Interviewer: The target is the molybdopterin synthase sulfur carrier subunit from the Bacteroidota/Chlorobiota group: MKITLRLFSVARDLAGFREQTMEIPAGSRAANILEILQDRNPKFAEWQHAVRIAVNQEYVSNDHPLHDGDDVAVIPPVSGG

The starting antibody Fv, numbered sequentially along each chain, is: VH: QVQLQQSGAELMNPGASVKISCKSTGYTSKFYEIEWVKQRPGHGLEWMGEILPIFELTNHNEKFKGKAIFTADASSNTAYMELSSLTSEDSAVYYCARHTFTKHGSPFYWGQGTLVTVSA VL: DVLMTQTPLSLPVSLGDQASISCRSSQTLDDDYGDDYLEWYLQKPGQSPKLLIYKASNRASGVPDRVSGSGSGTDFTLKISRVEAEDLGVYYCFQSLRTVSTFGGGTKLEIK

Modelled complex:
Amino acid sequence: MKITLRLFSVARDLAGFREQTMEIPAGSRAANILEILQDRNPKFAEWQHAVRIAVNQEYVSNDHPLHDGDDVAVIPPVSGG
Amino acid sequence: QVQLQQSGAELMNPGASVKISCKSTGYTSKFYEIEWVKQRPGHGLEWMGEILPIFELTNHNEKFKGKAIFTADASSNTAYMELSSLTSEDSAVYYCARHTFTKHGSPFYWGQGTLVTVSA
Amino acid sequence: DVLMTQTPLSLPVSLGDQASISCRSSQTLDDDYGDDYLEWYLQKPGQSPKLLIYKASNRASGVPDRVSGSGSGTDFTLKISRVEAEDLGVYYCFQSLRTVSTFGGGTKLEIK
């Protein structure tokens, strides 16, 4: 299934991209986005519980199921930049 | 469609402060960045910094730390930039801008610009 | 910060000529997914900048086919195949991959 992933602020710097449309396995959940980001930069593991995920402009839990065409935002911890 | 409406031109005395607004309309996302750009007469574009309004997360070009303060009111989709201790070097057009995501790309929308003139 | 160097600073042309503008970055703009976060803007006198090209080679909506972007990594080029009066103005490259984004110094496209 295809999703759009957008990163903000320091999450963008850690991931090395700003926005991408990507294919992910059917049945993926919001937590699987965090796994993808950790593969790019292990430093995301340090933020795992502080990073917020929004799907279609609503904050979601890590267990939230993803669907084809979802817009997914990764928002860094609130701490000043 | 997404539009950025900036506050009007300002004529300021040296040493004063000015606050410029940038209101976003036609867009429903709360998760967007507003970028601020300076252009002095006869000069190029300078990126000043950005804010993510929902959390007031900011990043500055080092040149503008201490000169510019970025704030926002996410409930009204309005971003602000305050310039302090104004000098003639601050006389410029200031733009706000934002990216938006679409299936056809990631267009970068610009406000109309706000002219700030600091009297001699 | 990423330094963006544009050449030439001024590009005089006749209408109908091809124009070519170079932009070089001090760091790679490649995101390892095959995208380069390099944008091209045109600013006409008295107007806000307008996006022409995003991700190095994609034309923004409403941009004619005679305007194209190419390049990758640190070296990028904007080309106009047949310059028209509406193409005159100042062209800027812009990187948006890094948190501190940067513009090139600009290239003025003008009638010789």

All structures and binding changes here are computed, and none is confirmed by measurement.

What does light T99S do?

Designer: It is predicted to stabilize the complex and enters the parent sequence. Serine keeps threonine's backbone and side-chain hydrogen bonds to target D13 and also rests against target S9 and V10. Losing the methyl may allow a closer fit, although heavy S29 gives up a hydrogen bond to target Q57.

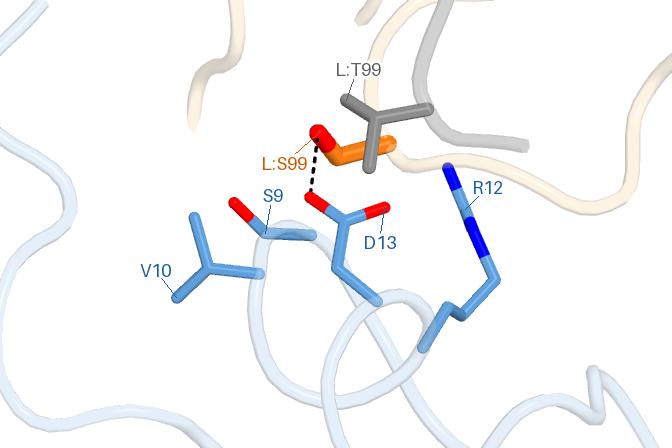
Light T99S, old side chain gray and new orange, with target S9, V10, R12 and D13 in blue. Here and below, any dashes link polar atoms that lie close in one sampled model; the text goes by what most predictions agree on, which may be fewer bonds.

Interviewer: What about heavy F31M/E50Y with light Y37D/S99E?

Designer: This is expected to hurt, so the parent stays. No reliable binding arrangement emerges. Removing heavy E50's salt bridge to target R12 and the aromatic packing of heavy F31 and light Y37 could all contribute.

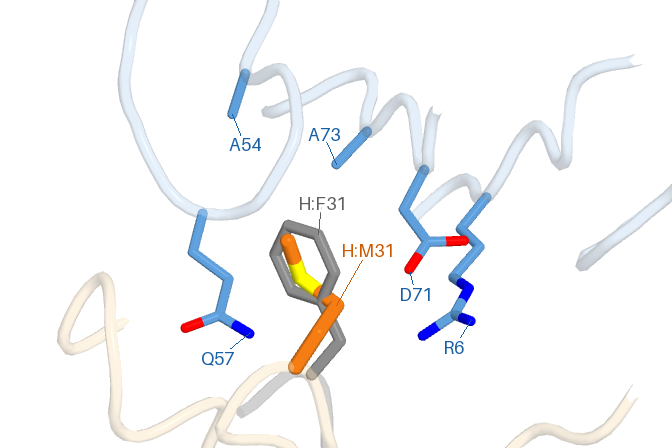
Heavy F31M with target A54, Q57 and A73.

Interviewer: And heavy F101V?

Designer: Predicted binding is about the same, and phenylalanine stays. Valine still meets target R6 but no longer reaches R18 or E19, suggesting that the ring's extra reach matters little.

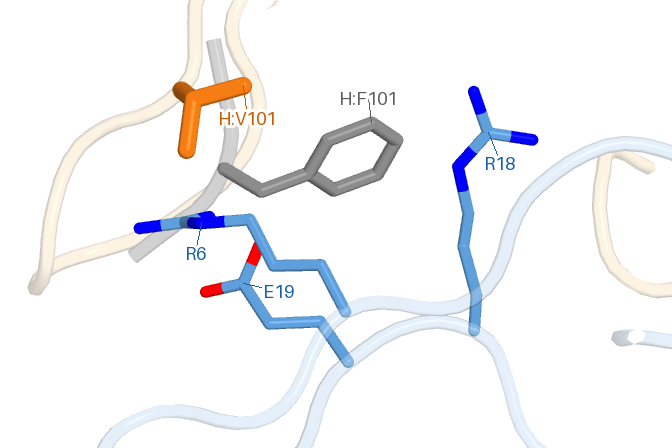
Heavy F101V with target R6, R18 and E19.

Interviewer: How does heavy K30L/L57F with light D31N fare?

Designer: It is predicted to be neutral and is dropped. Where heavy L57 touches target P76, phenylalanine also covers S9, I75 and V78. However, light N31 loses aspartate's hydrogen bonds to target Q20 and R40, and heavy L30 only grazes target Q57. Gains and losses may cancel.

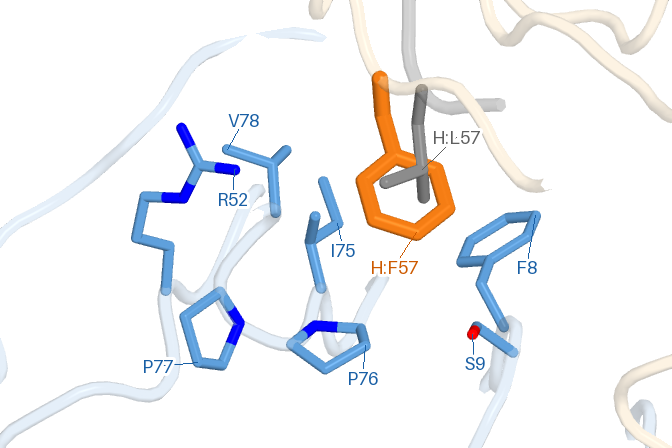
Heavy L57F with target S9, I75, P76 and V78.

Interviewer: What happens with heavy E35Y/E50K/F55W/T58S?

Designer: This candidate is predicted to destabilize the complex greatly and is discarded. Its placement is uncertain, but lysine replaces the glutamate paired with target R12, and another acid disappears near target R18. Charge mismatch is plausible, though no substitution is isolated.

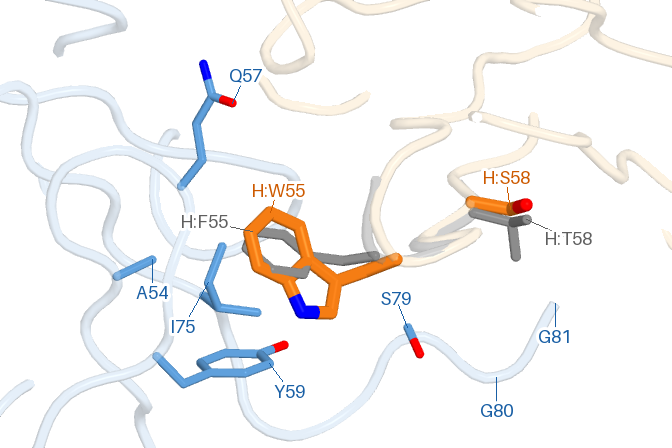
Heavy F55W/T58S, overlaid on the parent's pose, with target Y59, I75 and S79.

Interviewer: And heavy T102N?

Designer: No real change is expected, so threonine stays. It only brushes target R6 and E19, and asparagine only brushes R6, so little seems at stake.

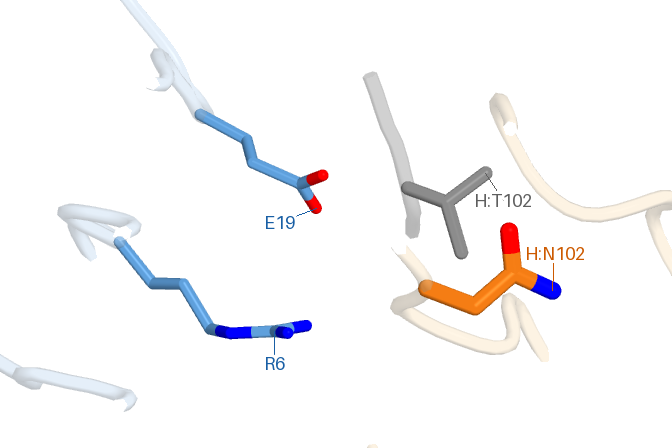
Heavy T102N with target R6 and E19.

Interviewer: What about heavy T102G with light S96N/S101E?

Designer: Together they are expected to help, and all carry forward. Light S101 has no stable contact, whereas glutamate forms salt bridges with target R12 and R18, though heavy E33 loses its own to R12. Light N96 keeps the backbone hydrogen bond to target R18 and adds packing, while heavy G102 stays peripheral. An acid between two arginines is an attractive explanation, but the credit belongs to the set.

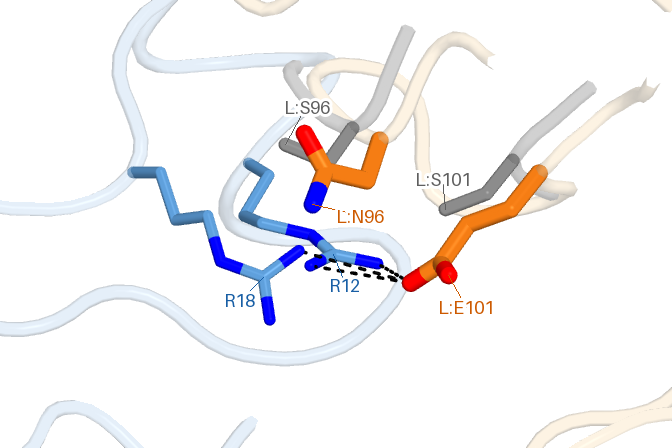
Light S96N/S101E with target R12 and R18.

Interviewer: And light R98Y alone?

Designer: Tyrosine is predicted to stabilize the complex and is kept. Both residues hydrogen-bond to target R12 through their backbone, so the contacts don't explain the gain. Removing positive charge near that arginine might contribute.

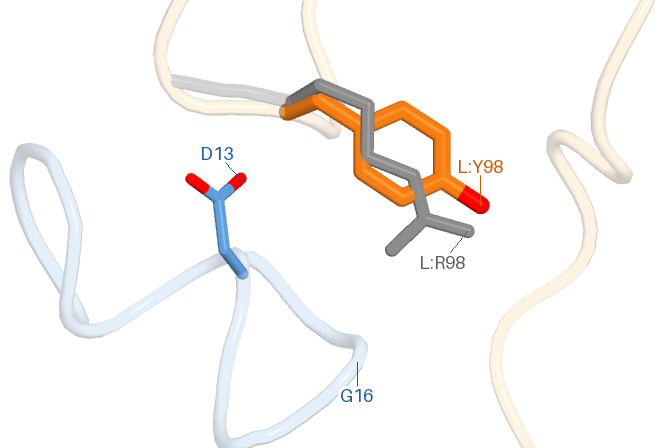
Light R98Y with target D13 and G16.

Interviewer: How about heavy E56D/G105E with light D30S/Y33Q?

Designer: This candidate is expected to help and becomes the parent sequence. Light Q33 gives up tyrosine's contacts with target F17 and R40, stays against Q20 and hydrogen-bonds to the T21 backbone. Light D32 replaces light D35 in bonding to target Q20, and light Y37 gains a bond to the target R18 backbone. Light S30 scarcely meets the target, and neither heavy position engages it steadily. The rearranged hydrogen bonds may therefore be responsible.

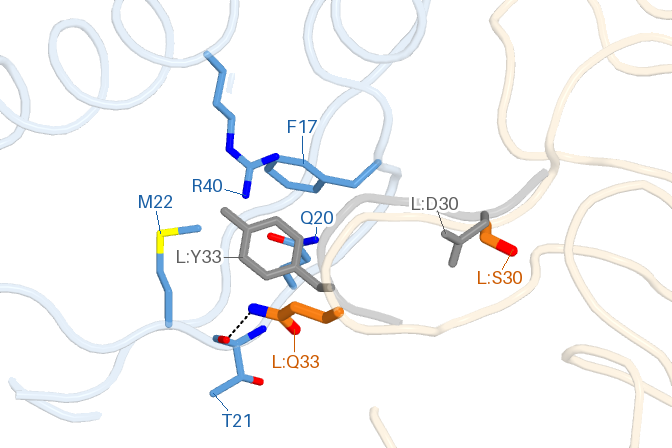
Light D30S/Y33Q with target F17, Q20, T21 and R40.

Interviewer: What does heavy F31N/N59K with light D31W do?

Designer: It is expected to hurt badly and is set aside. Heavy N31 hydrogen-bonds to target Q57 but lacks the ring's packing against R6 and F8. Heavy K59 loosens contact with target S9, and light W31 trades target F17 and Q20 for G16. Heavy E50's salt bridge to target R12 also goes, so the damage looks widespread.

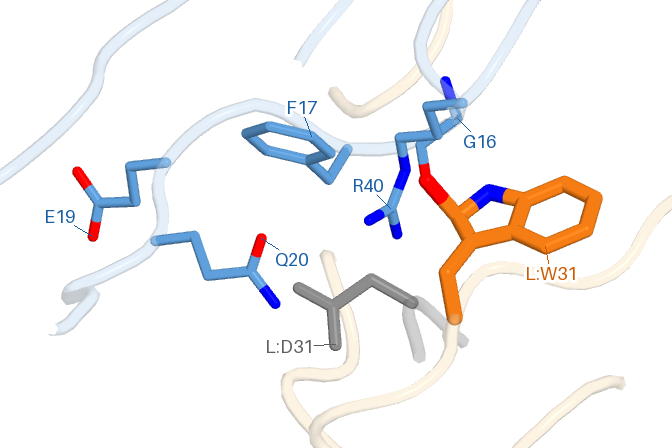
Light D31W with target G16, F17 and Q20.

Interviewer: And heavy F55I with light Y37M/S99Y?

Designer: A large destabilization is predicted, so the parent stands. The antibody shifts, and heavy I55 leaves target A54, Q57 and Y59 for P76 and V78, retaining I75. Light M37 cannot reproduce tyrosine's hydrogen bonds to the target R18 and E19 backbone, and light Y99 loses serine's side-chain bond to target D13.

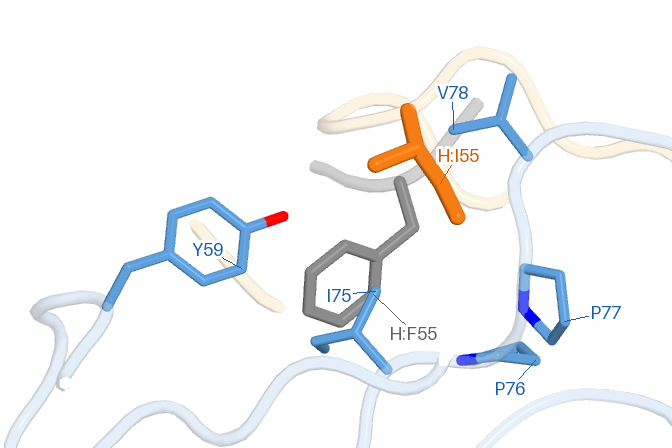
Heavy F55I, with the parent overlaid on the new pose, beside target Y59, I75, P76 and V78.

Interviewer: What about light D32T/Q33F/Y98R/S99A?

Designer: These are predicted to destabilize the complex, and none is kept. Light T32 exchanges aspartate's links to target Q20 and R40 for a backbone bond with G16. Light F33 adds packing but loses the bond to target T21, and light A99 has no hydroxyl to offer target D13. Light Y98R also reverses an earlier gain, so several causes are possible.

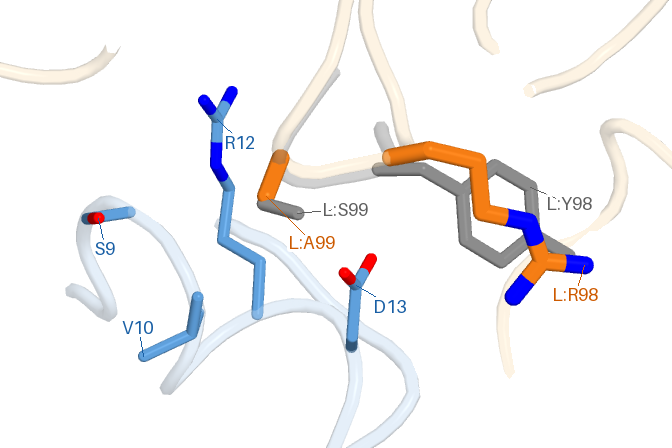
Light Y98R/S99A with target S9, V10, R12 and D13.

Interviewer: And heavy N59Y with light D31Y/L97W/S99W?

Designer: That is expected to hurt severely and is dropped. The parent's smaller residues lie against target S9, V10, D13 and F17. Large rings may crowd that surface, but there is no dependable structure to confirm it.

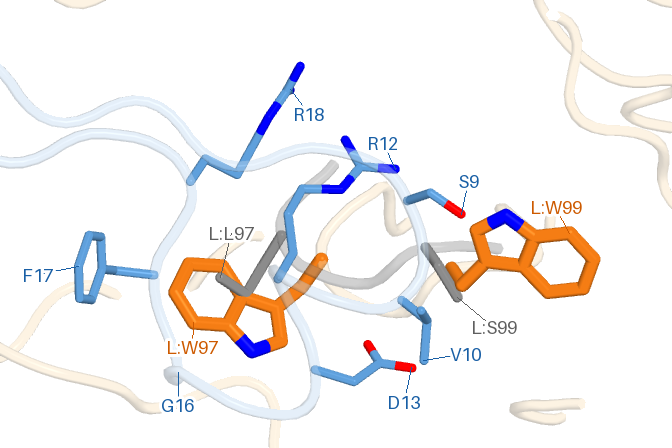
Light L97W/S99W with target S9, V10, D13 and F17.

Interviewer: How does heavy T58V/G102S with light Q33K compare?

Designer: Predicted stability hardly moves, and the parent remains. Like glutamine, light K33 lies along target Q20 and bonds to the T21 backbone, suggesting that either long hydrogen-bond donor serves. The heavy positions make little or no contact.

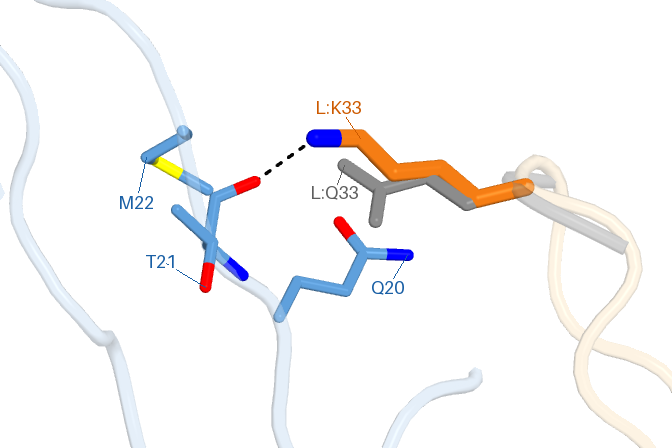
Light Q33K with target Q20, T21 and M22.

Interviewer: And light N96D?

Designer: It is expected neither to help nor to hurt, so asparagine stays. Aspartate keeps the contacts with target R18 and adds a salt bridge. Perhaps that arginine, already paired with heavy E33 and light E101, gains little from another acid.

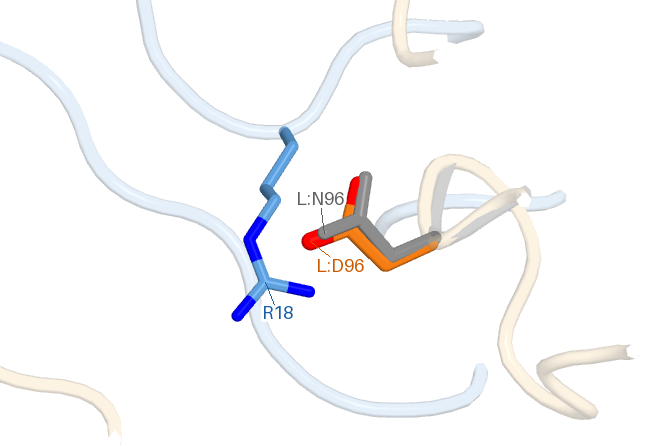
Light N96D with target R18.

Interviewer: What about heavy F55H/K103D with light Y98R?

Designer: This is predicted to destabilize the complex sharply and is not adopted. Heavy F55 covers target A54, Q57, Y59 and I75, whereas the more polar histidine just skims Y59. Heavy F31 and L57 also lose target F8. Heavy position 103 makes no steady contact either way, and light R98 keeps its backbone bond. Lost hydrophobic packing and the returning arginine may share the blame.

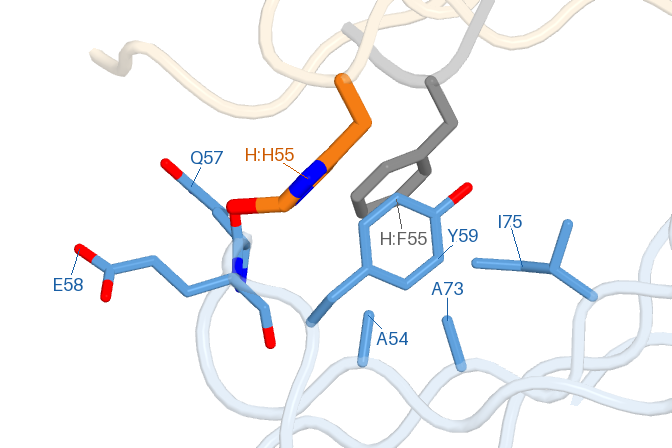
Heavy F55H with target A54, Q57, Y59 and I75.

Interviewer: Which design is best overall?

Designer: The one carrying heavy E56D/T102G/G105E and light D30S/Y33Q/S96N/R98Y/T99S/S101E. Its interface is confidently modelled, and it is predicted to bind far better than the start: VH: QVQLQQSGAELMNPGASVKISCKSTGYTSKFYEIEWVKQRPGHGLEWMGEILPIFDLTNHNEKFKGKAIFTADASSNTAYMELSSLTSEDSAVYYCARHTFGKHESPFYWGQGTLVTVSA VL: DVLMTQTPLSLPVSLGDQASISCRSSQTLSDDQGDDYLEWYLQKPGQSPKLLIYKASNRASGVPDRVSGSGSGTDFTLKISRVEAEDLGVYYCFQNLYSVETFGGGTKLEIK

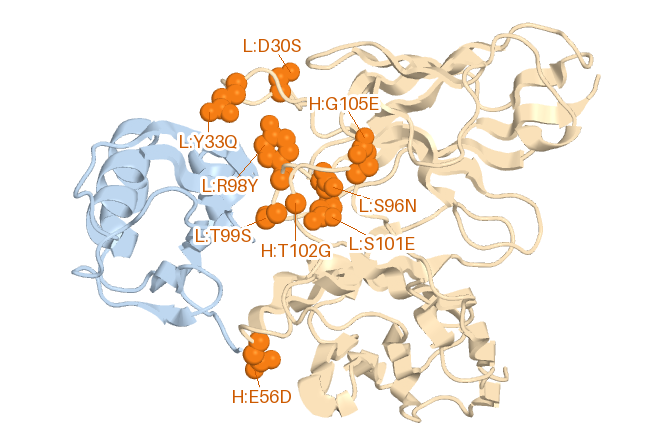
The whole final complex, target pale blue and binder pale orange, with side chains changed from the start as orange spheres.

Interviewer: What does this target want from a binder?

Designer: The predictions favor acids at heavy 33, heavy 50 and light 101 around target R12 and R18, with no evident benefit from another at light 96. They favor hydrophobic cover for target F8, Y59 and I75, supplied by heavy F31, L52, F55 and L57. Along target R18 to T21, they favor hydrogen bonds from light D31, D32, Y37 and a long donor at light 33. Single substitutions support a small serine at light 99, facing target D13, and tyrosine over arginine at light 98.

They disfavor bulk at light 99, replacing heavy E50 or light Y37, and giving up phenylalanine at heavy 31 or 55, although those warnings all rest on combined substitutions.